Client: Which surface of the target does this nanobody cover? The target is a sulfurtransferase TusA family protein from a Candidatus Heimdallarchaeota archaeon.

Target sequence: MSNESSEVIGIVIDMTDKECPAVLFELKVSMAKIKVGEILKLITNRPKSQKNIPKWCLNNNHELFLMDSSNGKYIFYIKRKH

Starting nanobody: QVQLQESGGGLVQAGGSLRLSCAASGSISSNNTMGWYRQAPGKEREFVAAIKRDGSTLYADSVKGRFTISRDNAKNTVYLQMNSLKPEDTAVYYCAVFRIGYGVTKYWGQGTQVTVSS

Structure prediction before any mutation:
């Protein structure tokens, strides 16, 4: 029962129209602003993010909880693990 | 590889409730996330809710507080309890199963219609 609570979104960053280096930089900086266990919600409209963000999460040992692609944008829900 | 079977859709009055079910069969990895999406006529498919095997959940803002996602890991079945339904919830609801690694693999059901009349 206690393990079925809804995840908490600690920050939302909108990186619409930003290129990958800027997106990954802001992702790194913003991850440090939330507590371990909280979700960072990242919004982008760059198709390359569909590979780059999951790869970044694995390489940095954070959890990609969900990727949503709708209305011409990509939304990543990334859980801070450390 | 993975077959998804949705059920529980239908016609309901505004303010009413429905419970959707989706049973997954086939080669389901032990580390999976199950979820629900919906698509209204003329609109893009949108995220509704997702649940991991450990019970962790995530909801779209538009349904938070009204919809509850749950799962039965033994039956590989995900449920969506939809309360306080509104006409804007009218859509085809799709079950999805996800595996996340260096990429995302998604399996989709065929959908079940939910119609909320005013």
């Amino acid at each position: 029962m206690s393990n079925e609570s809804s995840e908490v979104i600690g920050i939302v960053i909108d990186m619409t129209d930003k290129e990958c280096p800027a997106v990954l930089f802001e992702l790194k900086v913003s991850m440090a602003k939330i507590k371990v266990g909280e979700i960072l919600k990242l919004i982008t409209n760059r198709p390359k993010s569909q590979k780059n963000i999951p790869k970044w999460c694995l390489n940095n040992n954070h959890e990609l909880f969900l990727m949503d692609s709708s209305n011409g944008k990509y939304i990543f829900y990334i859980k801070r693990k450390h | 590889q993975v077959q998804l079977q949705e059920s529980g859709g239908g016609l309901v009055q505004a303010g009413g409730s429905l419970r959707l079910s989706c049973a997954a069969s086939g080669s389901i990895s032990s580390n999976n996330t199950m979820g629900w999406y919906r698509q209204a006529p003329g609109k893009e498919r949108e995220f509704v809710a997702a649940i991991k095997r450990d019970g962790s959940t995530l909801y779209a803002d538009s349904v938070k507080g009204r919809f509850t996602i749950s799962r039965d890991n033994a039956k590989n079945t995900v449920y969506l309890q939809m309360n306080s339904l509104k006409p804007e919830d009218t859509a085809v609801y799709y079950c999805a199963v996800f595996r996340i690694g260096y990429g995302v693999t998604k399996y989709w059901g065929q959908g079940t219609q939910v119609t909320v009349s005013s």

Consultant: Mainly the target's strand from Glu63 to Asp68, along with nearby Tyr77, Glu7 in the N-terminal loop, and a helix bearing Lys55 and Leu58. Numbering is sequential along each chain, with no antibody scheme. Every structure and every effect on binding here is computed, with nothing measured. Each variant is compared with the parent, the best design so far.

Client: What does L58N/G101R/T105Q do?

Consultant: It is predicted to impair binding, so the parent stays. The binder's Leu58, in CDR2, lies against the target's Phe65 and Tyr77, while Gly101 and Thr105 in CDR3 make little or no contact. The variant has no reliable placement. Polar asparagine may suit that aromatic patch poorly, but the swaps can't be separated.

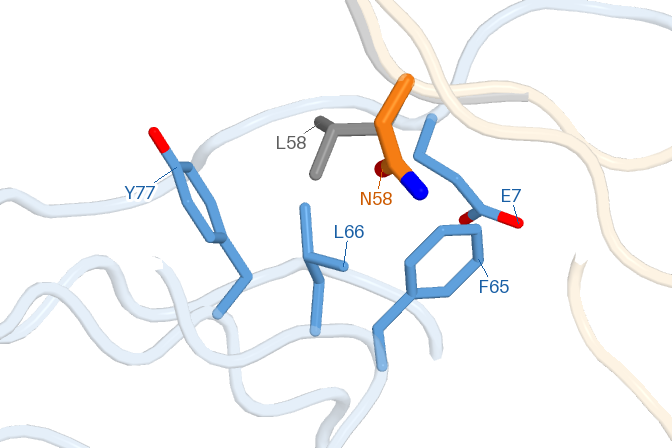
L58N overlaid on the parent's pose near the target's Glu7, Phe65, Leu66 and Tyr77, with the old side chain gray, the new one orange and target residues blue. Only one of the repeated predictions is pictured each time, with dashes for its possible hydrogen bonds; the discussion ignores those that don't recur across predictions.

Client: And L58V/G103L?

Consultant: Predicted binding is weaker, and neither swap is kept. The docking is uncertain here too. Valine is hydrophobic but may be too short to reach the target's Phe65 and Tyr77. Alternatively, leucine may crowd CDR3 where Gly103 just grazes the target's Pro54.

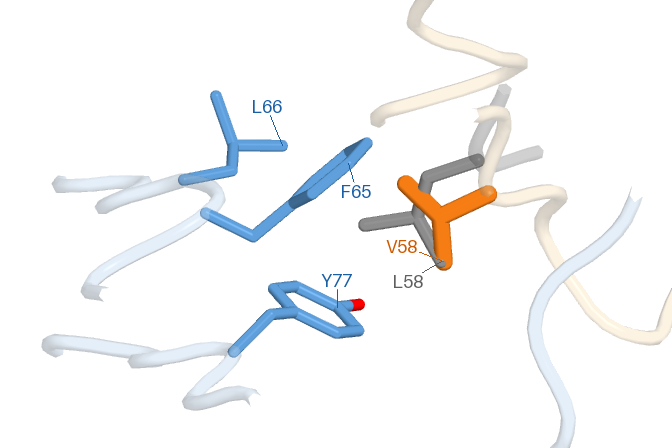
L58V beside the target's Phe65, Leu66 and Tyr77.

Client: How about S56Q/T57V in CDR2?

Consultant: Predicted affinity is about the same, so the parent stands. Gln56 still touches the target's Phe65 but trades serine's hydrogen bond to Glu7 for one to Lys79. Val57 keeps threonine's backbone pairing with the target's Glu7 and adds contact with Ser6. The exchanges seem to balance.

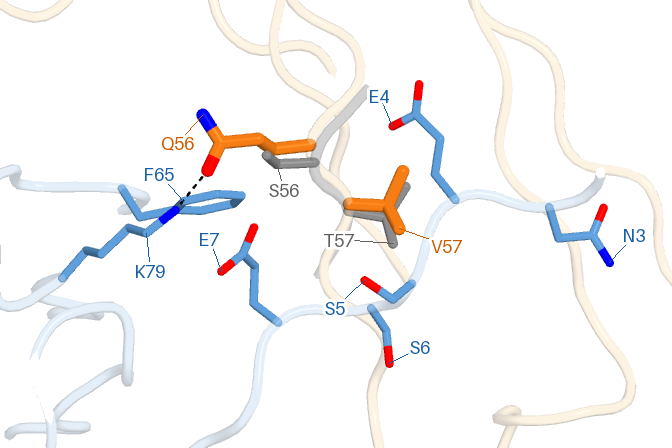
S56Q/T57V with the target's Asn3 through Glu7, Phe65 and Lys79.

Client: What about G55N alone?

Consultant: Predicted binding is essentially unchanged, and glycine stays. This CDR2 position brushes the target's Asn3 before the swap and Ser5 after it, so it probably sits at the rim with room to spare.

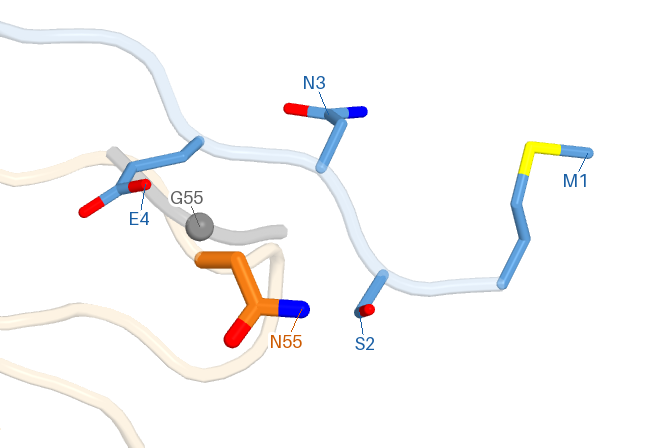
G55N near the target's Met1 through Glu4.

Client: What happens with A50R/G55E/Y59I, all in CDR2?

Consultant: Predicted affinity is lower, and the set is dropped. The binder's Ala50 rests on the target's Leu66, whereas Gly55 and Tyr59 only skim the N-terminal loop. No dependable complex emerges. A long, charged arginine against leucine is a plausible cause, though it isn't isolated.

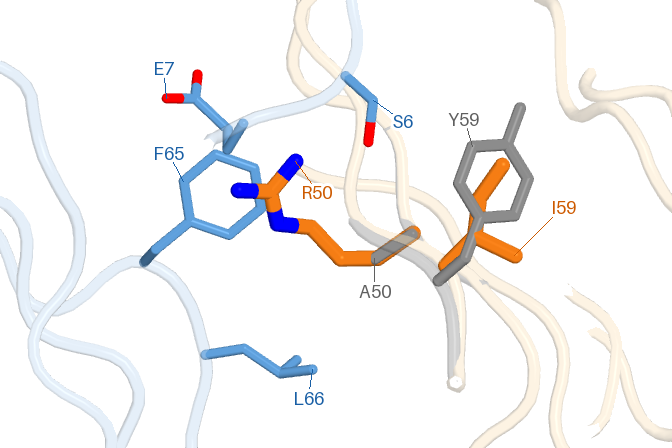
A50R and Y59I overlaid on the parent's pose, with the target's Ser6, Glu7, Phe65 and Leu66.

Client: And L58H/F98V?

Consultant: The pair is predicted to impair binding and is not kept. It alters two hydrophobic contacts: the binder's Leu58 on the target's Phe65 and Tyr77, and CDR3's Phe98 on the target's Leu66. With the variant's position unresolved, either the more polar histidine or the smaller valine could be responsible.

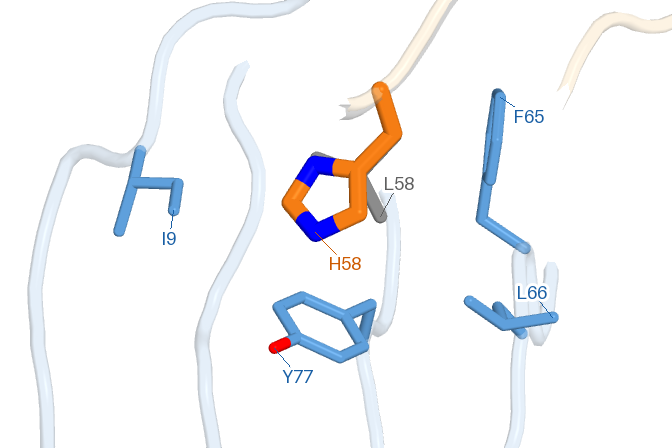
L58H overlaid on the parent's pose, with the target's Ile9, Phe65, Leu66 and Tyr77.

Client: What comes of T57A/Y102V?

Consultant: Predicted binding is stronger, and this becomes the parent. Ala57 keeps the backbone pairing with the target's Glu7 and adds another with Ser5, perhaps because a smaller side chain lets the chains lie closer. In CDR3, Val102 gives up tyrosine's contacts with the target's Lys55 and Leu58 and only grazes Lys51. The new pairing could explain the gain, but neither swap is seen alone.

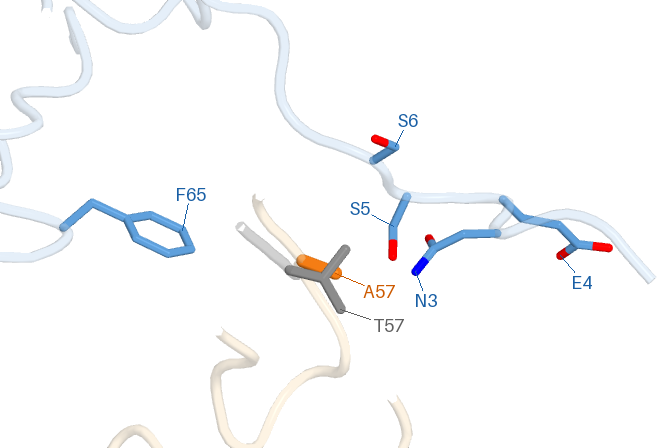
T57A with the target's Asn3 through Ser6 and Phe65.

Client: How does L58F/I100A fare?

Consultant: Predicted affinity is far lower, so the parent is retained. The binder's Leu58 now nestles among the target's Glu7, Ile9, Phe65 and Tyr77, and CDR3's Ile100 meets the target's Leu64. The variant can't be placed with confidence. Phenylalanine may overfill the first site, and alanine may leave a gap at the second.

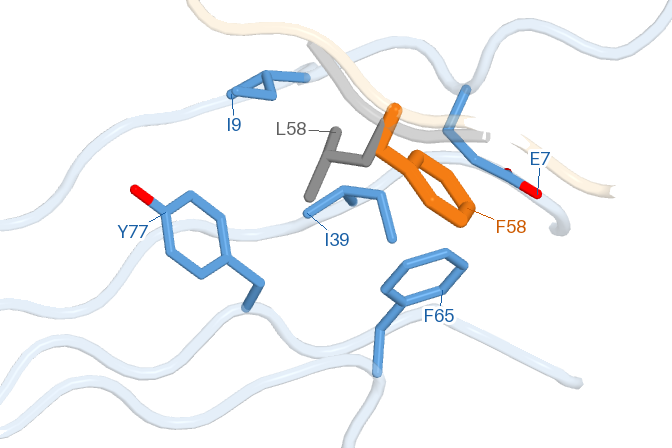
L58F overlaid on the parent's pose, with the target's Glu7, Ile9, Ile39, Phe65 and Tyr77.

Client: And F98Q by itself?

Consultant: It is predicted to improve binding greatly and is carried forward. Phenylalanine leans on the target's Leu66, whereas glutamine lies against Met67 and hydrogen-bonds to its backbone. In CDR1, Thr33 gains contact and a hydrogen bond with the target's Phe65, through that residue's backbone, and the binder's Lys52 settles against the target's Glu63. The binder's Tyr37 contact and Lys106 salt bridge with the target's Asp68 are lost. I infer that the exposed strand edge favors a hydrogen-bonding partner, which neither phenylalanine nor valine supplies.

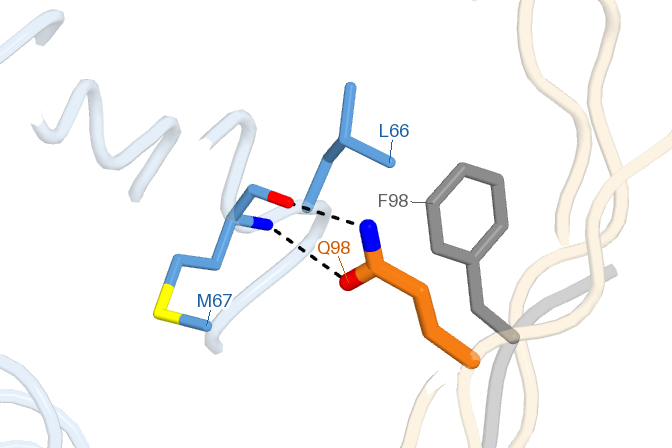
F98Q beside the target's Leu66 and Met67.

Client: What about G55N/S56M?

Consultant: Predicted affinity hardly moves, and the parent stays. Asn55 remains peripheral. Met56 loses serine's hydrogen bond to the target's Glu7 and its contact with Phe65, lying along Ser5 and Glu7 instead. The binder's Lys52 gains a hydrogen bond to the backbone of the target's Leu64, which may compensate.

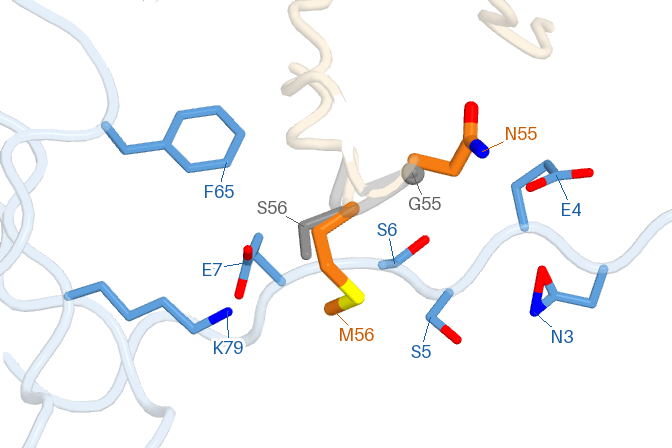
G55N/S56M with the target's Asn3 through Glu7, Phe65 and Lys79.

Client: And A50M/S56V?

Consultant: Predicted binding is much weaker, so both are discarded. Met50 still touches the target's Leu66, and Val56 touches Glu7 without a hydrogen bond. The binder's Tyr37 regains the target's Asp68, but Thr33 loses its hold on Phe65, and Lys52 approaches the target's like-charged Lys79. Since other replacements at 56 are tolerated, I suspect bulk at 50 shifts the binder, though valine may contribute.

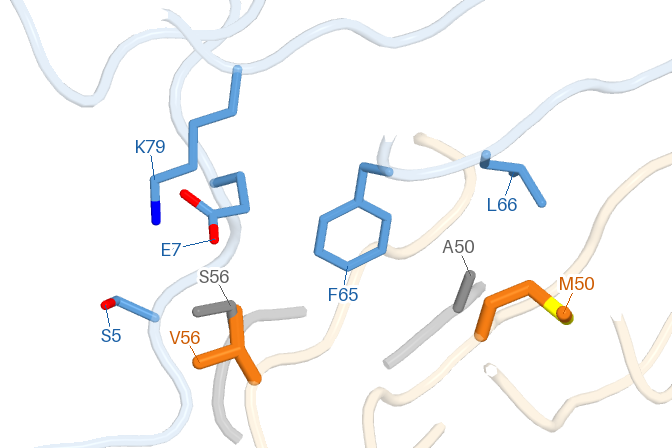
A50M/S56V with the target's Ser5, Glu7, Phe65, Leu66 and Lys79.

Client: What does G55A/S56N/G103T do?

Consultant: It leaves predicted binding about level and is not adopted. Ala55 skims the target's Ser5, Asn56 keeps contact with Glu7 but loses the hydrogen bond and the Phe65 contact, and Thr103 has no lasting partner. The binder's Val102 reaches the target's Leu58, possibly offsetting those losses.

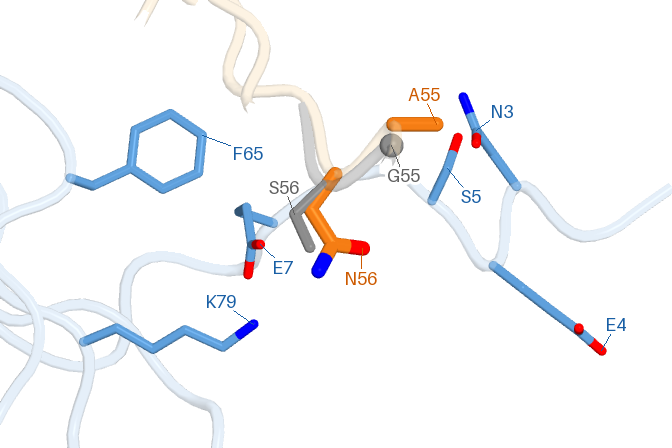
G55A and S56N with the target's Asn3 through Ser5, Glu7, Phe65 and Lys79.

Client: How about G55D/R99E/K106P?

Consultant: Predicted affinity is higher, making this the new parent. Asp55 still only brushes the target's Ser5. In CDR3, position 99 has no consistent contact either way, and Pro106 forfeits lysine's hydrogen bond to the backbone of the target's Met67. Elsewhere, framework Glu44 meets the target's Asn71, and Val102 meets the target's Leu58. The swapped residues' own contacts don't explain the gain, which might come from loop shape or a more negative charge.

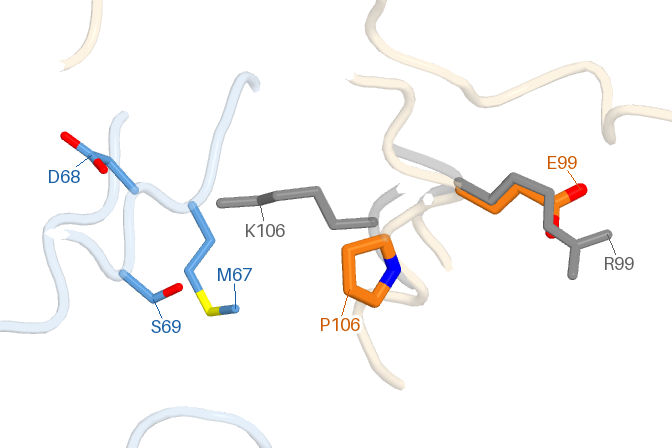
R99E and K106P near the target's Met67, Asp68 and Ser69.

Client: And T33L/D55T?

Consultant: The pair is predicted to impair binding severely, and the parent stays. Leu33 touches the target's Phe65 and Leu66 but lacks threonine's hydroxyl for bonding to the Phe65 backbone. The binder's Ala50, Lys52 and Ser56 lose their packing with the target's Leu66, Glu63 and Phe65 respectively, and Lys52 nears the target's Lys79. Thr55 stays at the rim, so T33L is the likelier cause.

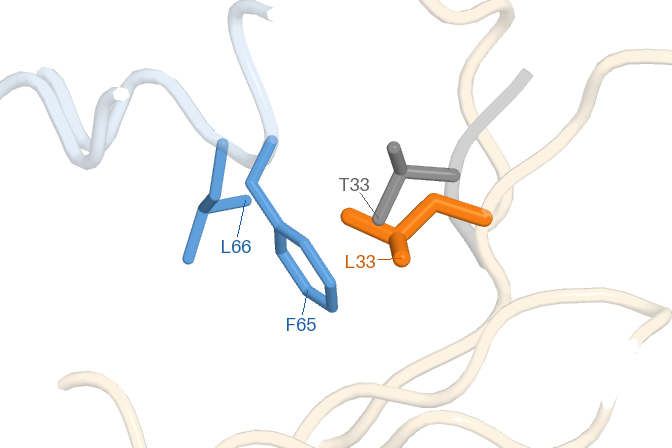
T33L beside the target's Phe65 and Leu66.

Client: What about D55R?

Consultant: Predicted binding is much the same, and aspartate stays. Arg55 adds a backbone hydrogen bond with the target's Ser5, yet reversing the charge makes no clear difference. That suggests Asp55's charge is not behind the earlier gain.

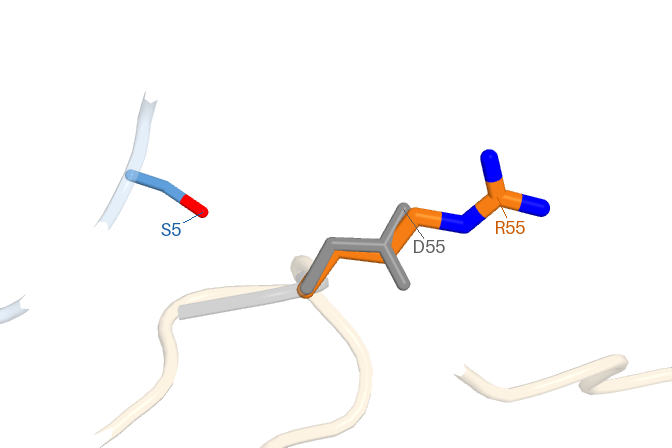
D55R beside the target's Ser5.

Client: And K52Y/A57W in CDR2?

Consultant: Predicted affinity falls sharply, so neither is kept. Tyr52 still lies against the target's Glu63 and Phe65 but cannot form lysine's salt bridge with Glu63. Trp57 rests on the target's Asn3, Ser5 and Ser6, and the backbone pairing disappears. The binder's Arg53 and Asp54 form salt bridges with the target's Glu63 and Lys79 respectively, but Asp54 also nears like-charged Glu63, and Val102 leaves the target's Leu58. Either aromatic side chain could be disrupting the fit.

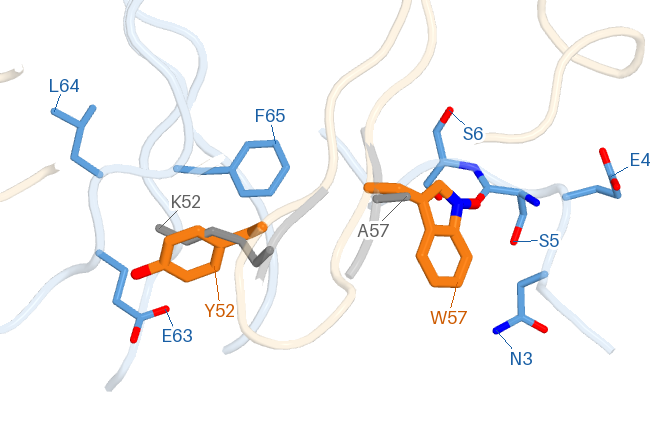
K52Y/A57W with the target's Asn3 through Ser6 and Glu63 through Phe65.

Client: Which design is best overall?

Consultant: The one carrying G55D/T57A/F98Q/R99E/Y102V/K106P. Its predicted binding is far stronger than the starting design's, and its interface is modelled with confidence.

Final nanobody: QVQLQESGGGLVQAGGSLRLSCAASGSISSNNTMGWYRQAPGKEREFVAAIKRDDSALYADSVKGRFTISRDNAKNTVYLQMNSLKPEDTAVYYCAVQEIGVGVTPYWGQGTQVTVSS

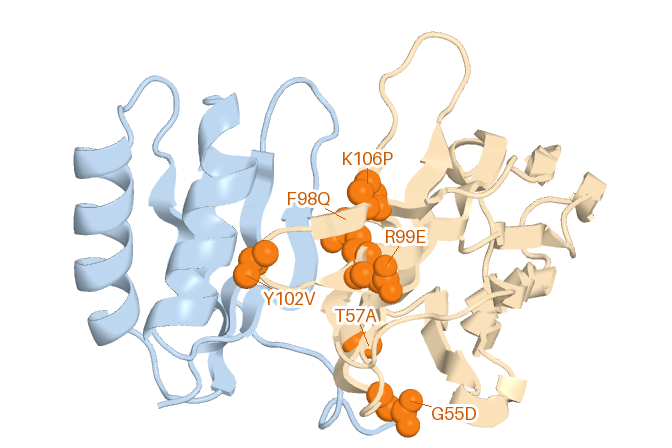
The whole final complex, with the target pale blue, the binder pale orange and side chains that differ from the start as orange spheres.

Client: So what does this target want from a binder?

Consultant: The predictions favor hydrogen bonds to its strand backbone, from the binder's Gln98 to Met67 and from Thr33 to Phe65. Gln98 has the clearest support, since that swap is seen alone.

Around those bonds, they favor moderate hydrophobic side chains: the binder's Leu58 against the target's Ile9, Phe65 and Tyr77, Phe47 and a small Ala50 on Leu66, Ile100 on Leu64, Val104 on Met67, and Val102 on the target's Leu58. They also favor a positive residue at binder position 52 facing Glu63, and a small one at 57 whose backbone pairs with Ser5 and Glu7. Binder positions 55 and 56 accept varied side chains.

The predictions argue against replacing the binder's Leu58, adding bulk at 50 or 57, shrinking Ile100, or removing Thr33's hydroxyl or Lys52's charge, though each of those warnings rests on variants with several swaps.